Student: Which surface of shikimate kinase does this minibinder cover?

The target sequence is MSHLFYLVGAPGSGKRTVGKELSALTGAALLDNHLFNDPVFTAFGVDGVSPVPPELFDLAEEVRQVGLRALRLAPPTRSHILTNYLSRVEEGEEVVAELRALARERGAAFVPVWLECPLPELEARMKQPERRERLKLRDPLILRGLMERGGVMDAPADALVLDTARLDPHEAARRIVAFAGAVSGSA

The starting binder is MKELEYKGYTAKEVEKDGKIYYEVYDKDGEVVLSIPKSQLKRLSSYVDSLSSKGFPIFILIEALVRENR

Tutor: It covers a patch of helices and loops. The binder's fourth strand pairs with target Val52 and rests against Pro54 and Phe57. Its first helix meets target Asn33, Asn37 and Tyr85, while its second reaches Val89 and Leu146. All structures and outcomes here are computed, and would need experiments to confirm them.

Student: What happens in the first trial, P36D with D48S?

Tutor: Predicted affinity is far lower. Binder Pro36 originally lies against target Pro54 and Phe57, and binder Asp48 against target His34. The variant has no reliable placement. A charge may suit that nonpolar patch poorly, but either mutation could be responsible.

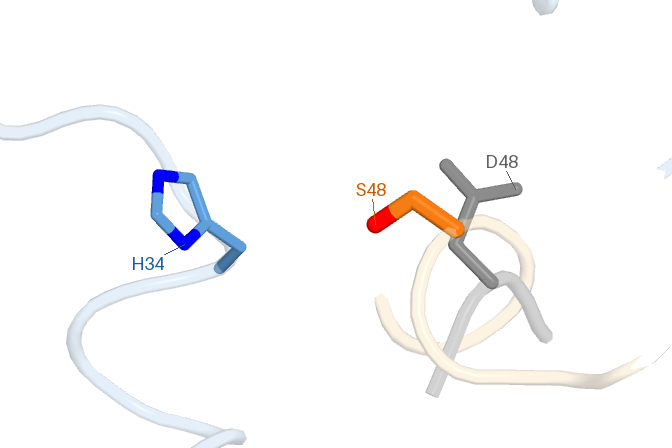
D48S beside target His34, with the old side chain gray, the new one orange and target residues blue. Throughout, dashed lines are the polar contacts of just the one model drawn; the text follows the consensus of the predictions, so the two can differ.

Student: And S45A with D48S?

Tutor: That scores far below the start. In the first helix, binder Ser45 hydrogen-bonds to target Asn84 and, through its backbone, to Asn33 and Asn37. Removing its hydroxyl may matter, but no dependable complex emerges, and D48S is again a suspect.

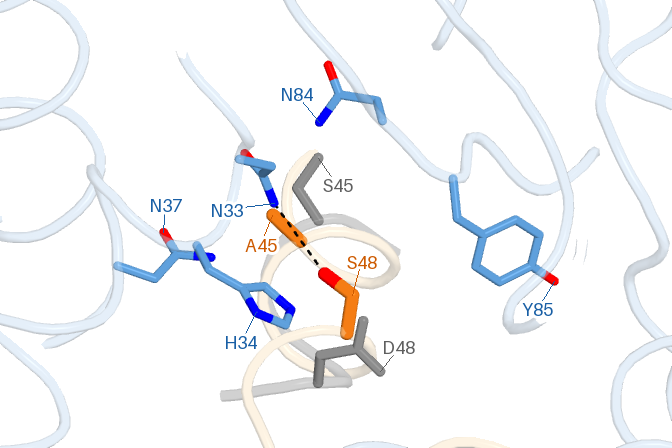
S45A and D48S near target Asn33, His34, Asn37 and Asn84.

Student: What about S45E with E62T?

Tutor: The pair is predicted to be very harmful, leaving the binding geometry uncertain. Glutamate may crowd the target's asparagines, while threonine may not reach target Ser87 and Val89 as binder Glu62 does.

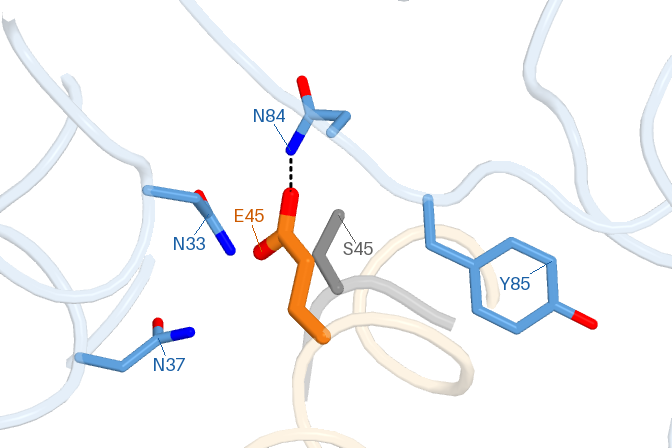
S45E among target Asn33, Asn37, Asn84 and Tyr85.

Student: How do I57H and E62Y fare in the second helix?

Tutor: They score above the start and give us the working design. Binder position 57 has no steady target contact before or after. Tyr62 gives up a hydrogen bond to target Ser87 but packs against Ser87, Val89, Leu146, Arg149 and Gly150, and removes a negative charge near target Glu90. That plausibly explains the gain, though neither mutation is tested alone.

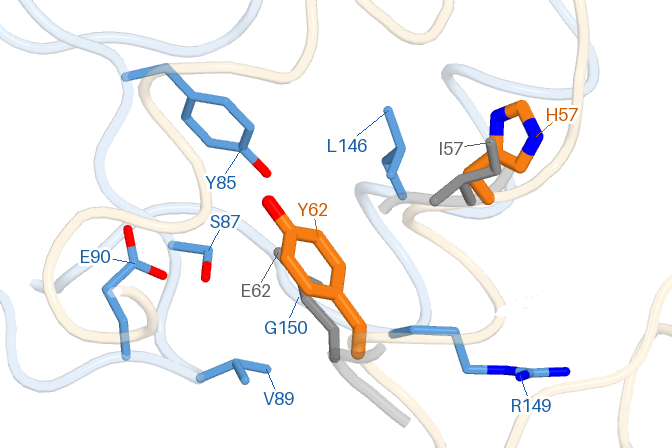
E62Y and I57H with target Ser87, Val89, Glu90, Leu146 and Arg149.

Student: What does adding K41F and F55E do?

Tutor: Predicted affinity is higher, so both are kept. The binder's loop lysine only grazes the target, whereas phenylalanine settles against target Glu94 and Val95. Binder Glu55 retains contact with target Gly48 but loses Val49. The new aromatic packing may drive the improvement, although F55E could contribute.

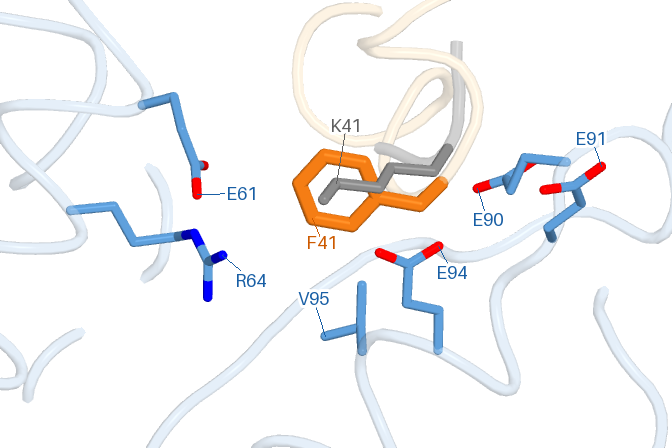
K41F near target Glu90, Glu91, Glu94 and Val95.

Student: And L50A with I59D?

Tutor: This scores far below the working design. Binder Leu50, in the first helix, nestles among target Phe41, Val46, Val52 and Phe57; alanine hardly reaches the target. Binder Asp59 gains a salt bridge to target Arg149 but loses isoleucine's packing on Ile142, Gly145 and Leu146. The charge pair apparently cannot replace so much nonpolar contact.

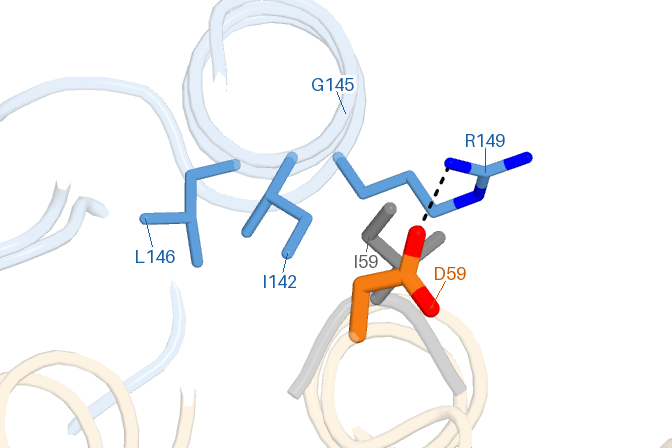
I59D beside target Ile142, Gly145, Leu146 and Arg149.

Student: What if L50A comes with S45D?

Tutor: Predicted affinity is again much lower. Binder Asp45 hydrogen-bonds to target Asn33 and Asn37 but loses Asn84, and Ala50 again vacates the hydrophobic cluster. Both trials suggest the leucine matters, without isolating it.

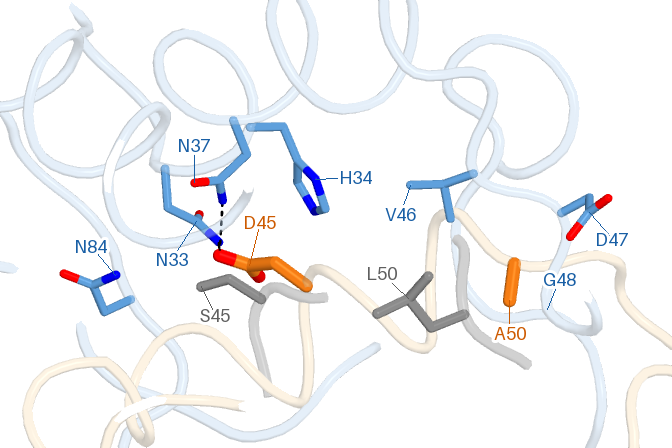
S45D and L50A with target Asn33, Asn37, Val46 and Asn84, the old binder overlaid on the new pose.

Student: How about F41S and R42Y, in the loop before the first helix?

Tutor: Together they are predicted to be strongly harmful, and no convincing complex is found. They remove the binder's ring against target Glu94 and Val95, along with Arg42's salt bridge to target Glu61. Any relief of repulsion from target Arg64 seems insufficient.

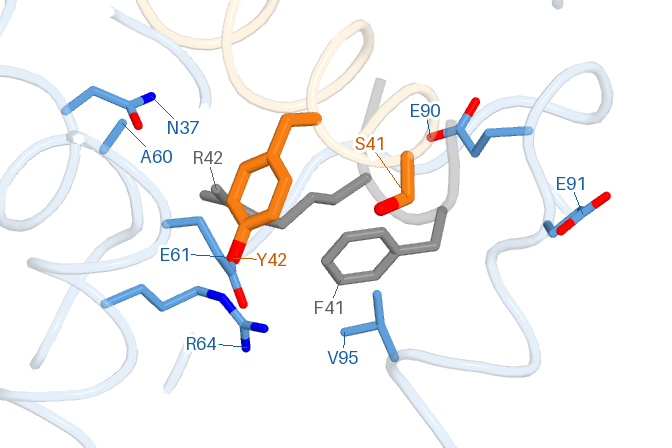
R42Y and F41S overlaid on the earlier pose, near target Glu61, Arg64 and Val95.

Student: What does K53L do alone?

Tutor: It scores above the working design and is carried forward. Binder Lys53, in the loop between the helices, touches target Asp47 and Gly48 but sits near the positive Arg138. Leucine packs against target Val52 instead, so less repulsion and more nonpolar contact probably both help. Nearby, binder Ser45 trades its bond to target Asn84 for a backbone bond to Tyr85.

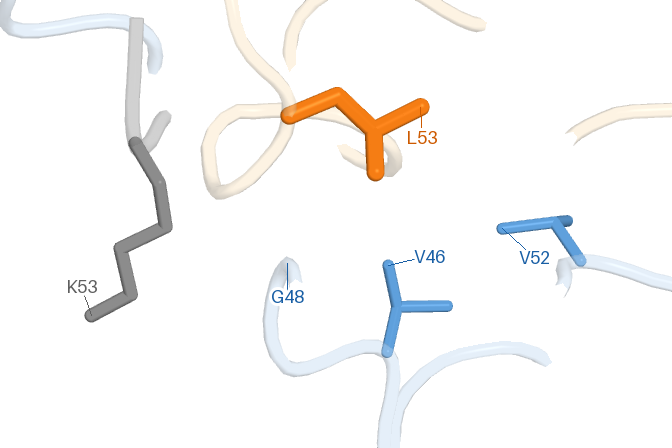
K53L with target Val46, Gly48 and Val52, the old binder overlaid on the new pose.

Student: And R66E with R69K, at the binder's C-terminal end?

Tutor: They are predicted to be harmless, scoring about the same, and are not adopted. Binder Glu66 replaces a hydrogen bond to target Arg149's backbone with a salt bridge to its side chain. Binder Lys69 still bonds to target Arg88's backbone and adds Val89's. Both positions keep packing on Val89, suggesting an even exchange.

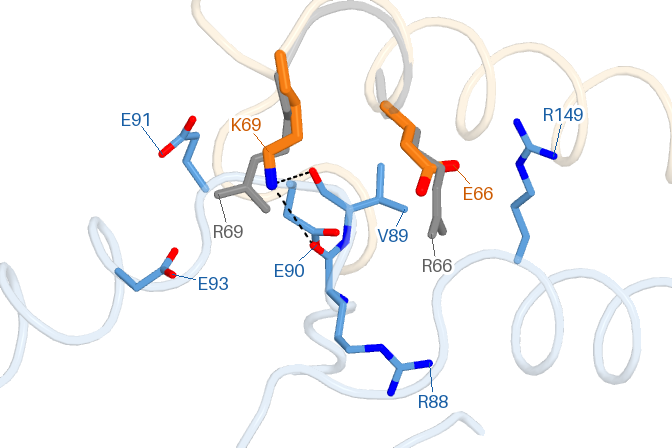
R69K and R66E near target Arg88, Val89 and Arg149.

Student: What about L43R with S52M?

Tutor: Predicted affinity is far lower. Binder Leu43 leans on target Glu90, and Ser52 hydrogen-bonds to the backbones of target Val46 and Gly48. Methionine is bulkier and lacks the hydroxyl, which may be the problem, but the variant's contacts are too uncertain to tell.

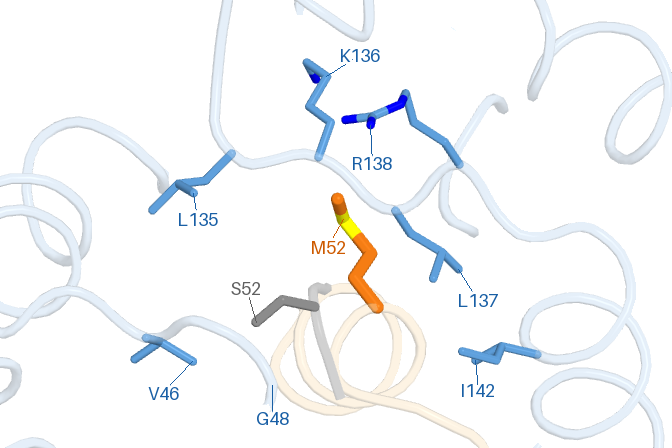
S52M overlaid on the earlier pose, near target Val46, Gly48 and Leu137.

Student: How does S34T fare in the fourth strand?

Tutor: It scores far below the working design. Threonine still touches target Pro54, but serine's backbone hydrogen bond to target Val52 disappears, as does binder Leu53's packing there. Threonine usually suits strands, yet here its extra methyl may disturb the close fit between the chains.

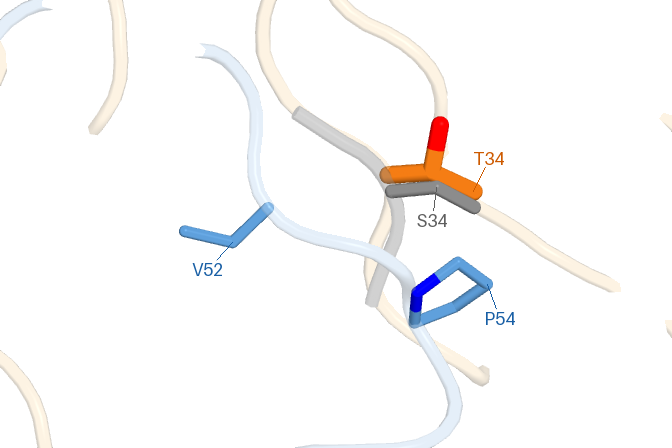
S34T beside target Val52 and Pro54.

Student: And S44E with Y46N, in the first helix?

Tutor: That combination is predicted to be very harmful, with no trustworthy placement. Binder Ser44 hydrogen-bonds to target Ser87 and Glu90, where glutamate would probably be repelled. Binder Tyr46 packs against target Asn37, Phe41 and Phe57, a surface asparagine is unlikely to cover.

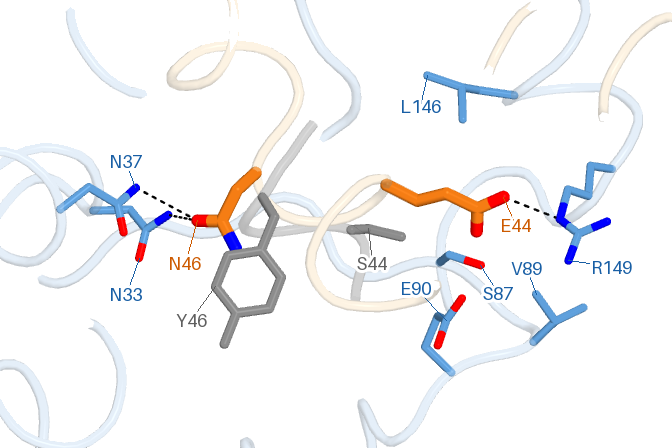
S44E and Y46N with target Asn37, Ser87 and Glu90.

Student: What happens with L40I and R42Q?

Tutor: Predicted affinity is much lower. Binder position 40 only brushes target Glu90 either way. Gln42 reduces the salt bridge with target Glu61 to a hydrogen bond, and the strand's pairing with target Val52 is lost too. As with R42Y, losing the positive charge may be costly, though a second mutation clouds the comparison.

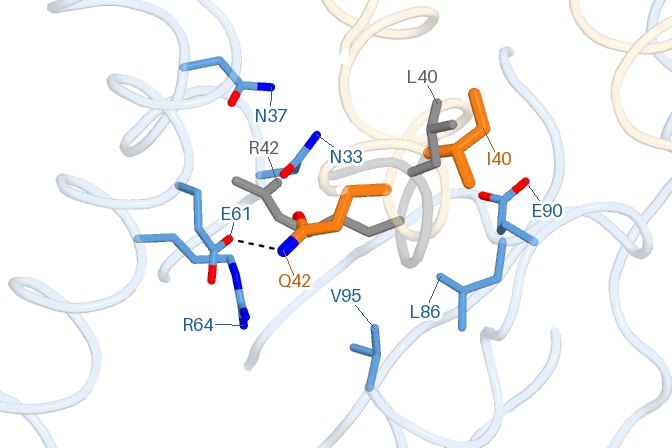
R42Q and L40I near target Glu61, Arg64 and Glu90.

Student: How about S44Y with F58W?

Tutor: They score far below the working design. Binder Tyr44 reaches target Leu146 and Arg149 but loses serine's bonds to Ser87 and its side-chain bond to Glu90. Binder Trp58 keeps target Ile142 while exchanging Leu146 for Gly145. The whole binder shifts, suggesting that the larger rings do not fit the original arrangement.

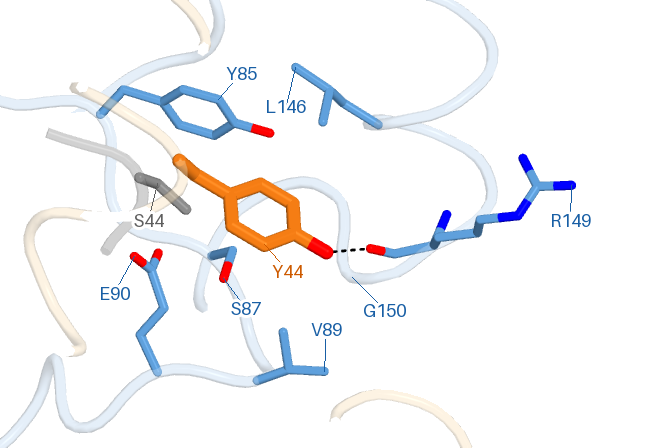
S44Y among target Tyr85, Ser87, Glu90, Leu146 and Arg149.

Student: Which design comes out best, and what does this target want?

Tutor: The best carries K41F, K53L, F55E, I57H and E62Y, with predicted affinity far higher than at the start. Its sequence is MKELEYKGYTAKEVEKDGKIYYEVYDKDGEVVLSIPKSQLFRLSSYVDSLSSLGEPHFILIYALVRENR

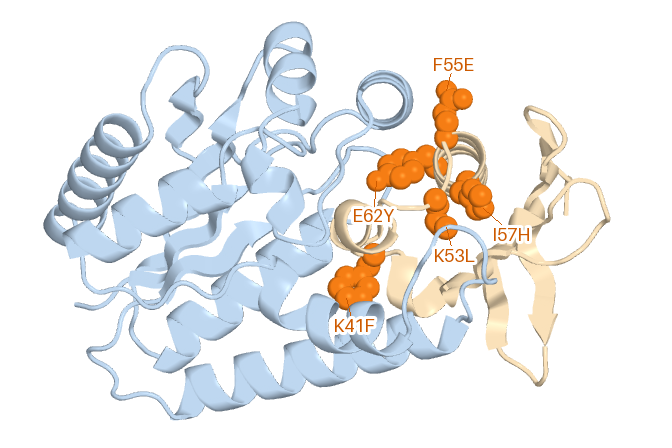
The final complex, with the target pale blue, the binder pale orange and the mutated side chains as orange spheres.

Tutor: The predictions favor a binder whose Val32 and Ser34 pair backbones with target Val52, while Pro36, Tyr46 and Leu50 cover the hydrophobic patch around target Phe57. They favor small, polar serines at binder positions 44, 45 and 52, and a positive residue at 42 facing target Glu61. Leucine suits binder position 53. Paired mutations also point to aromatic rings at 41 and 62 and a nonpolar side chain at 59, while 66 and 69 tolerate some change.

They disfavor threonine at binder position 34 and, less certainly because those mutations come in pairs, acidic or bulky residues at 44 and 45, shortening Leu50, and neutralizing Arg42.